The target is Elongation factor 1-beta.

Target sequence: MGKVAMNIKIMPCSAEIDIEKLSEEIKKTVEVKDLKIEPIAFGLKAIKILVIVDDSEGSEKIENKIKSVKGVGEVEIESVTLL

Starting nanobody binder, numbered sequentially along its chain: QVQLVESGGGLVQAGGSLRLSCAASGRISSVDSIGWFRQAQGKEREFVATIKWSSGTIYYTNSVKGRFTISRDDATNTVYLQMNSLKPEDTAIYYCAASNDPRFNRAFRVDAYAYWGQGTQVTVSS

Here is the predicted structure of the unmutated complex.
């Protein structure tokens, strides 16, 4: 078992960011197994993704890839499942 | 020094639920994660679930994902393991454990945990 599943929450850097366009750019950047958009508050939405990575890697690699996408504000790993 | 006291174990029918509690005391500010391991008779101690104290990130082993939920109460320094849809193969001594190792891939490893409770028995009958 060398894989982990990560549930990651992605916040846009401002409410003015087109969340649909941002989600498409994230899909181009990382291989997601699932993606959903959830409202948070006051018109602000979050993108939640599921990715599978090797458990020997630190989380920083995937976090940095996601942060490199224009319009991404915060990246938070909510849960990890050892497969 | 950190002290961990488990409670909530017992005998339950398959499909039932139990909630385990782990009360932590001592130098808790130095702890990076608190979680649960289990040991079935004749087997090695295995990872179940843990929570990173600073970030709130939650870790599970695959066999319990969707059935078990780990949570914490910061006001009482207590970590809970809600165990639903219990199966006979969940029968084990459940141990609360704490680690001050911040590394991402060490959260699953027994040898990363320096502090251990005395364990609480969970028995799931068919």
């Amino acid at each position: 078992m060398g894989k982990v599943a990560m549930n990651i929450k992605i916040m846009p850097c401002s409410a003015e960011i087109d969340i649909e366009k941002l989600s498409e750019e994230i899909k181009k950047t990382v291989e997601v197994k699932d993606l959903k958009i959830e409202p948070i508050a006051f018109g602000l939405k979050a993108i939640k993704i599921l990715v599978i990575v090797d458990d020997s890697e630190g989380s920083e690699k995937i976090e940095n890839k996601i942060k490199s996408v224009k319009g991404v504000g915060e990246v938070e790993i909510e849960s990890v499942t050892l497969l | 020094q950190v002290q961990l006291v488990e409670s909530g174990g017992g005998l339950v029918q398959a499909g039932g639920s139990l909630r385990l509690s782990c009360a932590a005391s001592g130098r808790i500010s130095s702890v990076d994660s608190i979680g649960w391991f289990r040991q079935a008779q004749g087997k090695e101690r295995e990872f179940v679930a843990t929570i990173k104290w600073s970030s709130g990130t939650i870790y599970y082993t695959n066999s319990v994902k969707g059935r078990f939920t780990i949570s914490r109460d910061d006001a009482t320094n207590t970590v809970y393991l809600q165990m639903n849809s219990l199966k006979p193969e969940d029968t084990a001594i459940y141990y609360c454990a704490a680690s001050n190792d911040p590394r991402f891939n060490r959260a699953f490893r027994v040898d990363a945990y320096a502090y251990w409770g005395q364990g609480t028995q969970v028995t799931v009958s068919s």

All structures and binding effects here are computed rather than measured, and may be mistaken.

## Design 1: F108->R

With the starting nanobody as the reference, what does F108->R in CDR3 do?

Result: The mutation is predicted to be strongly deleterious. Binder F108 rests against a hydrophobic patch formed by target V4, V80 and L82, while the arginine variant has no reliable binding pose. A charged group is probably costly to bury on this patch. The reference is unchanged.

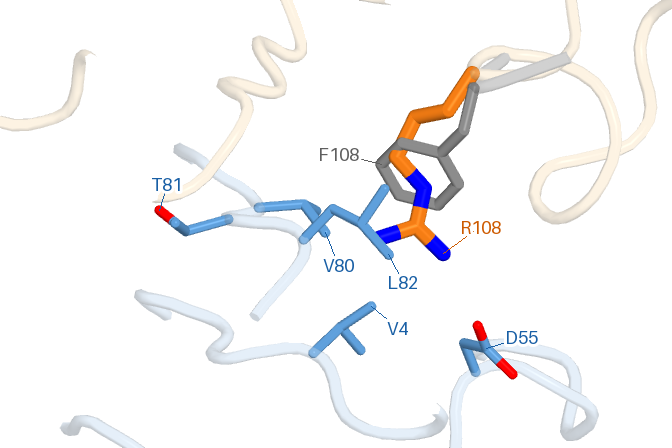
F108->R overlaid on the reference pose, with the old side chain in gray, the new one in orange and target V4, D55, V80, T81 and L82 in blue. These views use one predicted model apiece and draw its polar contacts as dashes; the text goes by what most predictions agree on, which may be fewer bonds.

## Design 2: Y59->I

How does the binder respond to Y59->I in CDR2?

Result: A strongly deleterious effect is predicted, so Y59 stays. The tyrosine lies against target V80, and with isoleucine the binder cannot be placed with confidence. A shorter, branched side chain may be unable to cover the valine as a broad aromatic ring does.

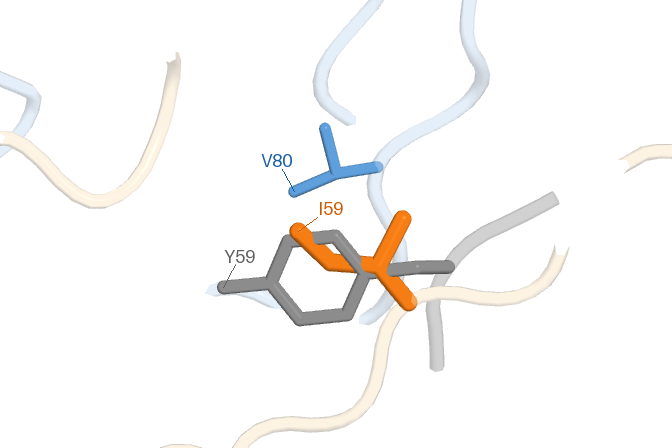
Y59->I beside target V80.

## Design 3: I58->E

What follows when I58->E puts a negative charge in CDR2?

Result: This is predicted to be beneficial, and the design becomes the reference. Both residues form backbone hydrogen bonds with target E78 and V80, in the manner of paired β-strands. Elsewhere, binder F104 gains contact with target D55 and G58, and binder N105 with D55. Glutamate may suit a position that binds through its main chain, though the unchanged local bonds do not explain the gain.

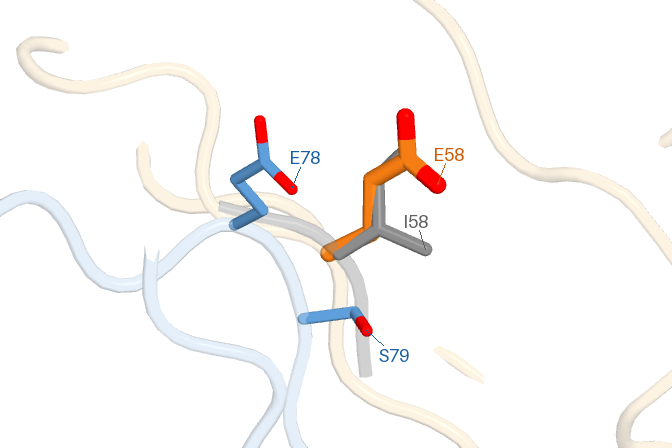
I58->E beside target E78 and S79.

## Design 4: T57->R

What is the effect of a positive charge next door in CDR2, through T57->R?

Result: It is predicted to be strongly deleterious and is dropped. Binder T57 touches target I77 and hydrogen-bonds to its backbone, whereas the variant yields no dependable complex. Arginine is probably too long to reproduce that close polar contact.

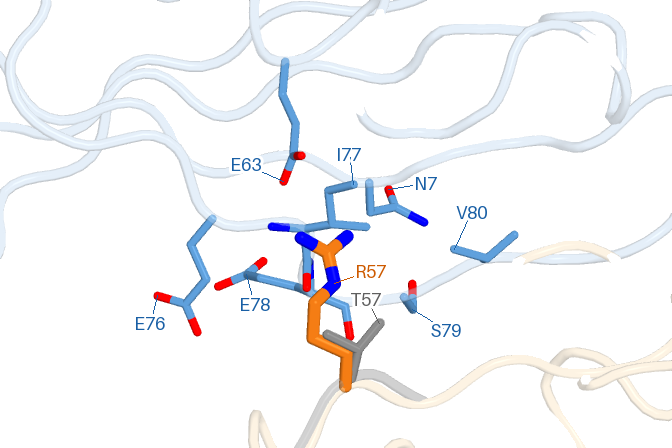
T57->R overlaid on the reference pose, near target N7, E63 and E76 through V80.

## Design 5: F108->L

How does F108->L, an aromatic-to-aliphatic swap in CDR3, fare?

Result: The swap is predicted to be deleterious, and the reference stands. Leucine still meets target L82 but loses V4 and V80, while binder F104 and N105 lose target D55. In this reference, the ring seems to provide reach that leucine lacks.

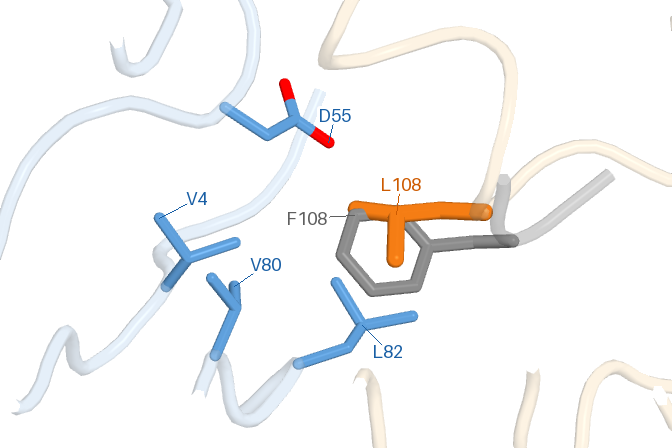
F108->L with target V4, D55, V80 and L82.

## Design 6: T57->S

What happens when T57->S removes a methyl group from CDR2?

Result: The change is predicted to be neutral, and the reference keeps threonine. Serine preserves the hydrogen bond to the backbone of target I77 but gives up the packing against that residue. Binder F104 and N105 also lose target D55. This suggests that the hydroxyl matters more than the methyl, and that those D55 contacts can go at little cost.

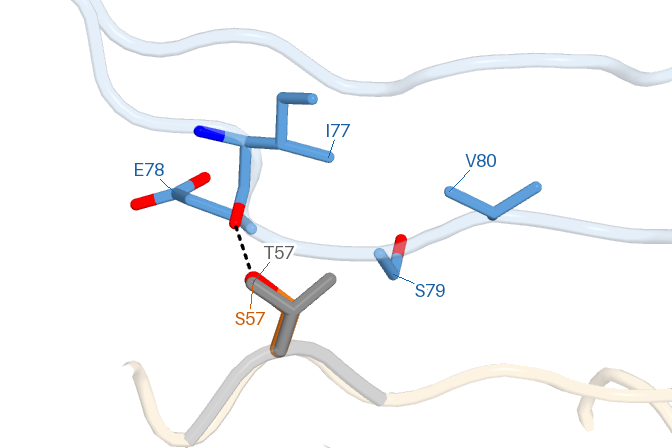
T57->S alongside target I77 through V80.

## Design 7: E58->Y

What does an aromatic ring do in place of the CDR2 glutamate, in E58->Y?

Result: It is predicted to be deleterious, so E58 is retained. The backbone bonds to target E78 and V80 persist, binder T57 gains target S79, and binder F104 and N105 lose target D55. Design 6 tolerates that same loss, so the contacts give no clear explanation. The position may simply prefer a charged side chain to the more hydrophobic isoleucine or tyrosine.

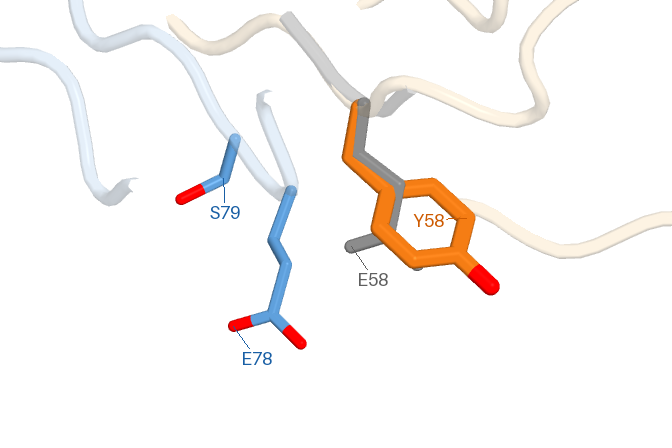
E58->Y beside target E78 and S79.

## Design 8: T57->M

How does a longer, nonpolar CDR2 side chain, T57->M, compare with the reference?

Result: Methionine is predicted to be deleterious and is not kept. It touches target V80 as well as I77, but the hydrogen bond to the I77 backbone disappears, as does the one between binder E58 and target E78. Extra hydrophobic contact apparently cannot repay weaker strand pairing.

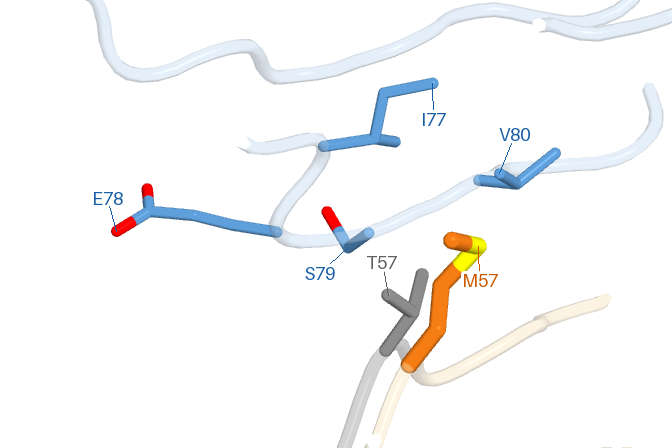
T57->M alongside target I77 through V80.

## Design 9: T57->I/F104->Y

What comes of changing CDR2 and CDR3 together with T57->I/F104->Y?

Result: The pair is predicted to be deleterious, and neither mutation is kept. Isoleucine touches target I77 without the hydrogen bond. Binder F104 contacts target V4, D55, G58, S59 and V80, whereas tyrosine meets only M6, and binder N105 loses D55. Removing one hydroxyl or adding the other could each be responsible.

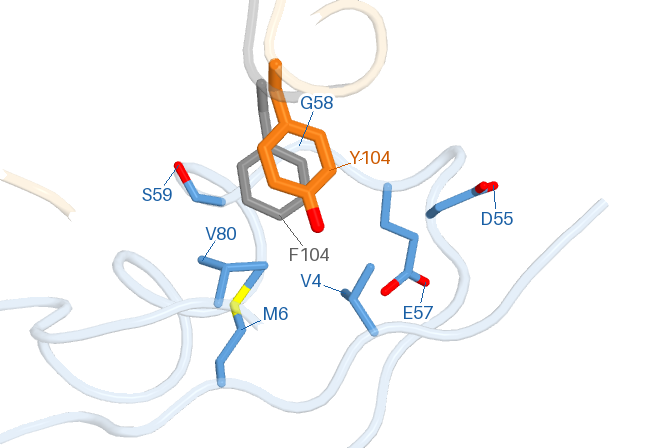
F104->Y among target V4, M6, D55, E57, G58, S59 and V80.

## Design 10: F108->I

What does a β-branched residue in CDR3, F108->I, do?

Result: The predicted effect is strongly deleterious, leaving the reference as it is. Like leucine, isoleucine holds target L82 and loses V4 and V80. Binder T57, F104 and N105 also stop packing against target I77, G58 and D55, respectively. Branching near the backbone may distort the loop, which could explain the larger penalty.

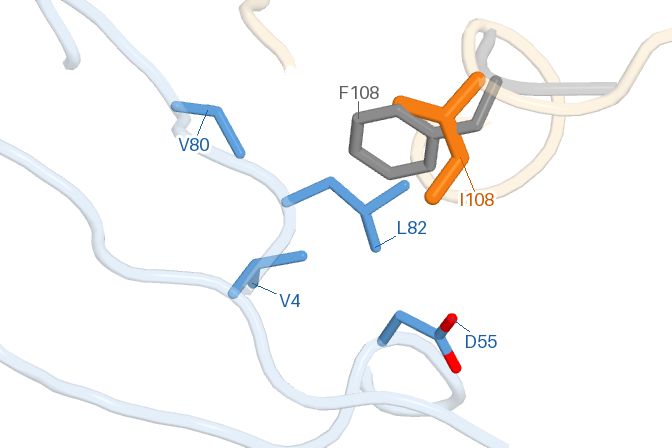
F108->I with target V4, D55, V80 and L82.

## Design 11: A107->V

How does enlarging the neighboring CDR3 residue, A107->V, affect the design?

Result: The mutation is predicted to be neutral and is not carried forward. Neither alanine nor valine makes lasting contact with the target, so the added bulk probably has nothing there to grip or disturb.

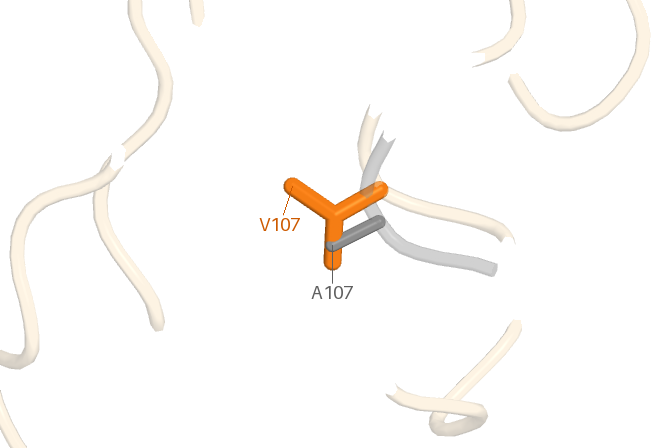
A107->V, with no target residue near enough to be drawn.

## Design 12: F108->R

How does F108->R behave now that the reference carries E58?

Result: It is predicted to be deleterious, and F108 stays. This time a bound pose emerges, in which arginine forms a salt bridge with target D55 and lies against L82, which binder F47 also reaches. Contact with target V4 and V80 is lost, and the new charge pair apparently does not make up for it.

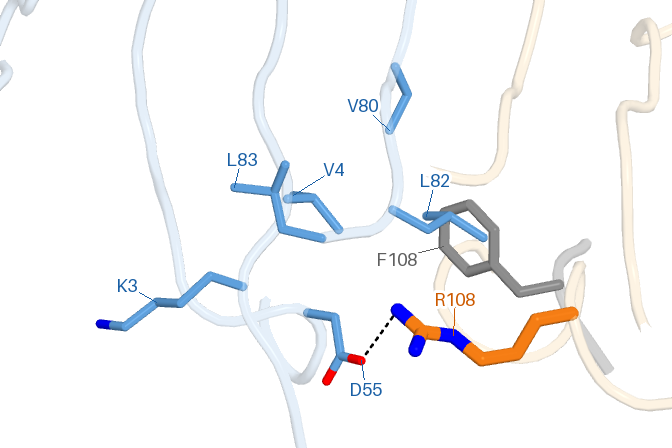
F108->R among target K3, V4, D55, V80, L82 and L83.

## Design 13: Y59->W

What happens when Y59->W exchanges one aromatic residue for another in CDR2?

Result: Tryptophan is predicted to be beneficial, and joins E58 in the new reference. It sits against target V80 as tyrosine does, and binder F108 gains contact with target D55. Taken with design 2, this suggests that a broad, flat side chain covers the valine best.

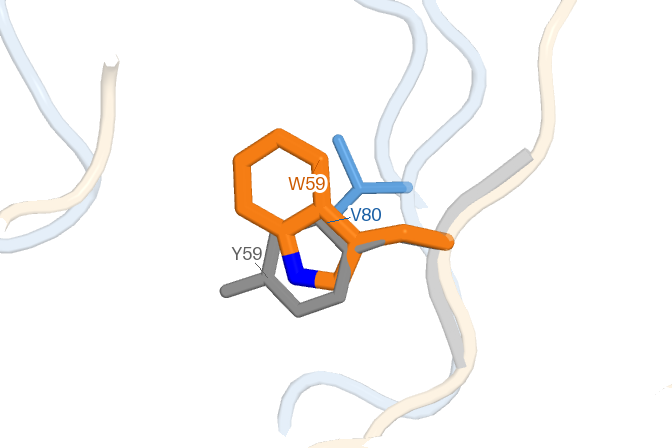
Y59->W beside target V80.

## Design 14: E58->S/F104->E

What is the effect of E58->S/F104->E, which moves a negative charge from CDR2 to CDR3?

Result: The combination is predicted to be strongly deleterious and is discarded. In the reference, binder E58 pairs with the target strand and F104 nestles among target V4, M6, D55, G58, S59 and V80. The variant has no trustworthy pose. Glutamate plausibly fits badly among nonpolar groups and beside an aspartate, but the serine may also contribute.

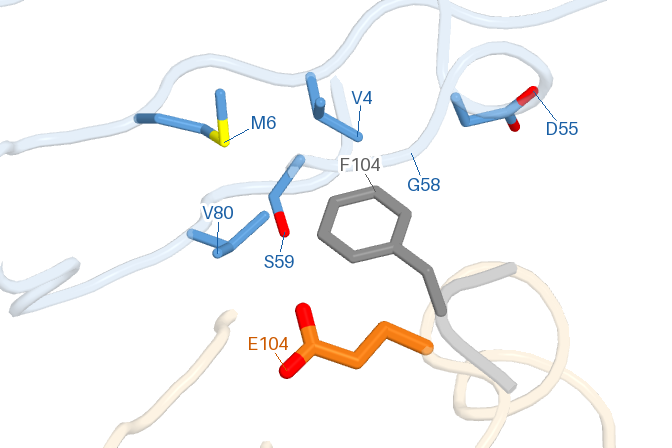
F104->E overlaid on the reference pose, among target V4, M6, D55, G58, S59 and V80.

## Design 15: G56->E/F104->P

How do CDR2 and CDR3 respond to G56->E/F104->P?

Result: Together these are predicted to be strongly deleterious, and the reference holds. Binder G56 only grazes target E78, while F104 fills the site around target V4 and M6. No convincing complex is found for the variant. Proline removes the aromatic ring and constrains the loop, and glutamate might repel target E78, but the effects cannot be separated.

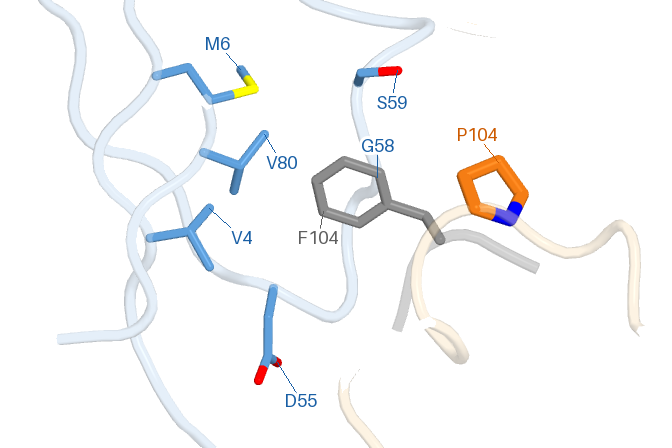
F104->P overlaid on the reference pose, among target V4, M6, D55, G58, S59 and V80.

## Design 16: T57->M/F108->R

What does T57->M/F108->R do in the reference carrying W59?

Result: This design is predicted to be strongly deleterious and is set aside. Binder T57 hydrogen-bonds to target I77, and F108 now touches target D55 and L82, but the variant's placement is too uncertain to assign contacts. Each mutation is unfavorable alone in an earlier reference, so their costs may add up.

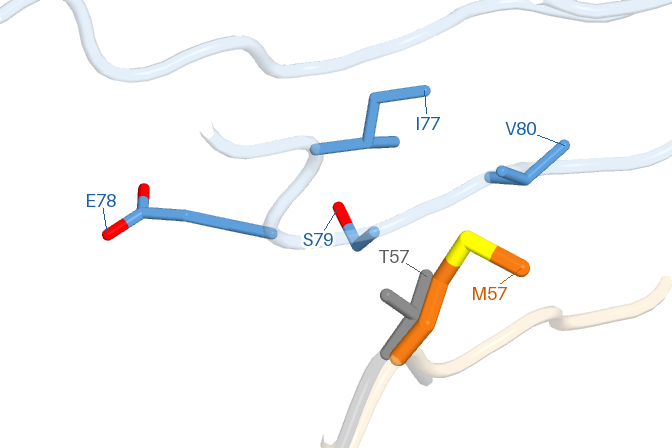
T57->M overlaid on the reference pose, alongside target I77 through V80.

## Design 17: N100->R/F108->A

What does N100->R/F108->A, with both mutations in CDR3, do?

Result: The pair is predicted to be beneficial, and both enter the reference. Binder position 100 has no persistent target contact before or after. Alanine keeps target L82 and loses D55, while binder F47 and W59 both gain L82. A small residue may let these rings close around the leucine, and arginine might offer long-range attraction to the acidic target. Neither mutation is tested alone, so neither can take the credit.

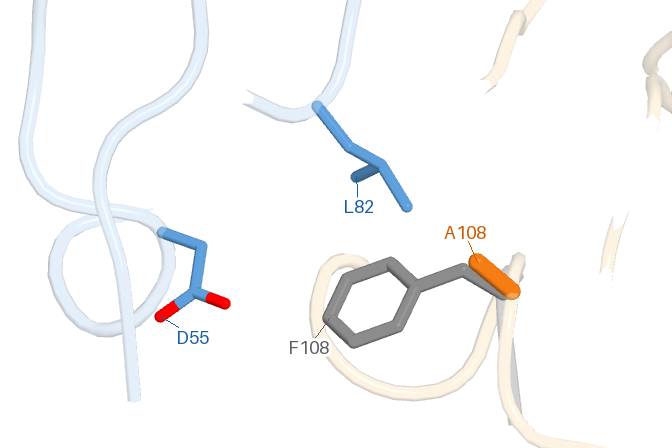
F108->A with target D55 and L82.

## Design 18: N105->F

How does an added aromatic ring in CDR3, N105->F, fare?

Result: It is predicted to be strongly deleterious, so N105 remains. The asparagine lies against target D55, and with phenylalanine no binding mode is well supported. A bulky nonpolar ring is probably a poor neighbor for the carboxylate, or it may reshape the loop.

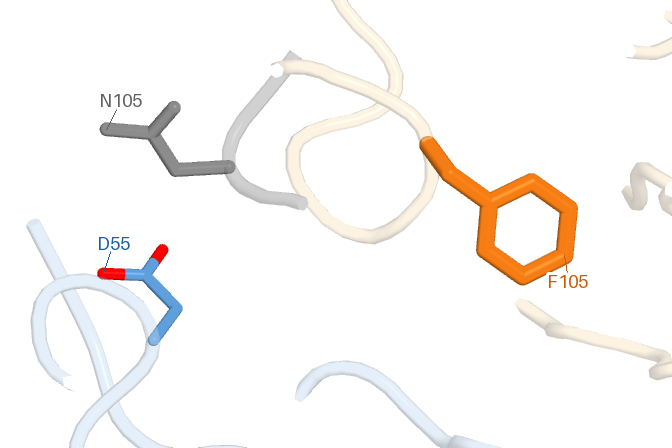
N105->F overlaid on the reference pose, beside target D55.

## Design 19: S33->N

What follows from S33->N in CDR1?

Result: A deleterious effect is predicted, and serine is kept. Neither residue touches the target consistently, yet binder F104 loses target D55. An indirect shift of CDR3 is possible, but the contacts do not establish a cause.

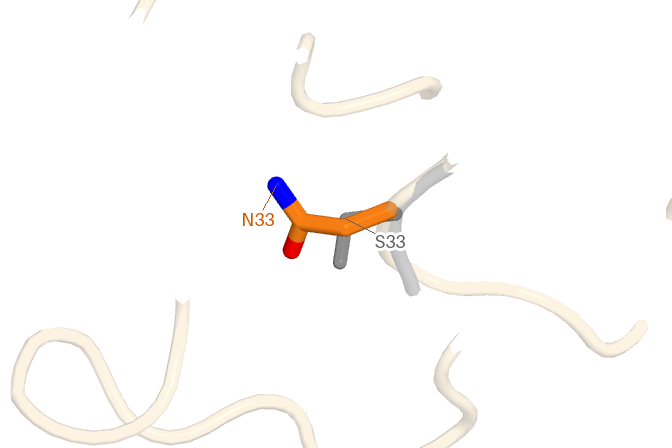
S33->N, with no target residue near enough to be drawn.

## What the predictions favor

The best overall is design 17, which carries I58->E/Y59->W/N100->R/F108->A. Relative to the starting nanobody, this set is predicted to be strongly beneficial, and its interface is modelled with confidence.

Final sequence: QVQLVESGGGLVQAGGSLRLSCAASGRISSVDSIGWFRQAQGKEREFVATIKWSSGTEWYTNSVKGRFTISRDDATNTVYLQMNSLKPEDTAIYYCAASRDPRFNRAARVDAYAYWGQGTQVTVSS

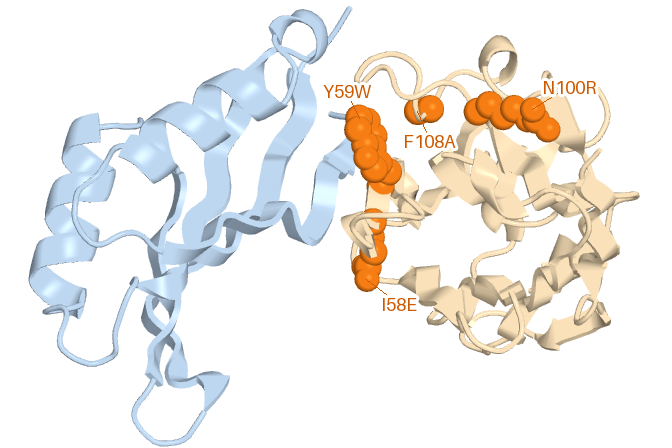
The final complex, with the target in pale blue, the binder in pale orange and the side chains that differ from the start as orange spheres.

The predictions favor a binder that pairs with the target strand running from I77 to L82. Binder E58, Y60 and N62 supply backbone hydrogen bonds to target E78, V80 and L82, while binder K65 bonds to target S79 and rests against T81. Along this edge, binder position 57 does best with a small hydroxyl side chain, threonine or serine, that can reach the backbone of target I77. Position 58 favors glutamate over isoleucine or tyrosine, and position 59 favors a large aromatic, ideally tryptophan, over target V80 and L82.

In CDR3, the predictions favor keeping F104 against the target site around V4, M6 and V80, although its replacements all come with a second mutation, and keeping the small, polar N105 beside target D55. Binder position 108 depends on context. Phenylalanine outperforms leucine, isoleucine and arginine, yet the best design has alanine, accompanied by W59 and R100, with framework F47 helping to cover target L82.

The changes to avoid in the binder are those that remove the hydroxyl at 57, the aromatic ring at 59 or the phenylalanine at 104, along with a bulky hydrophobic residue at 105 and asparagine at 33.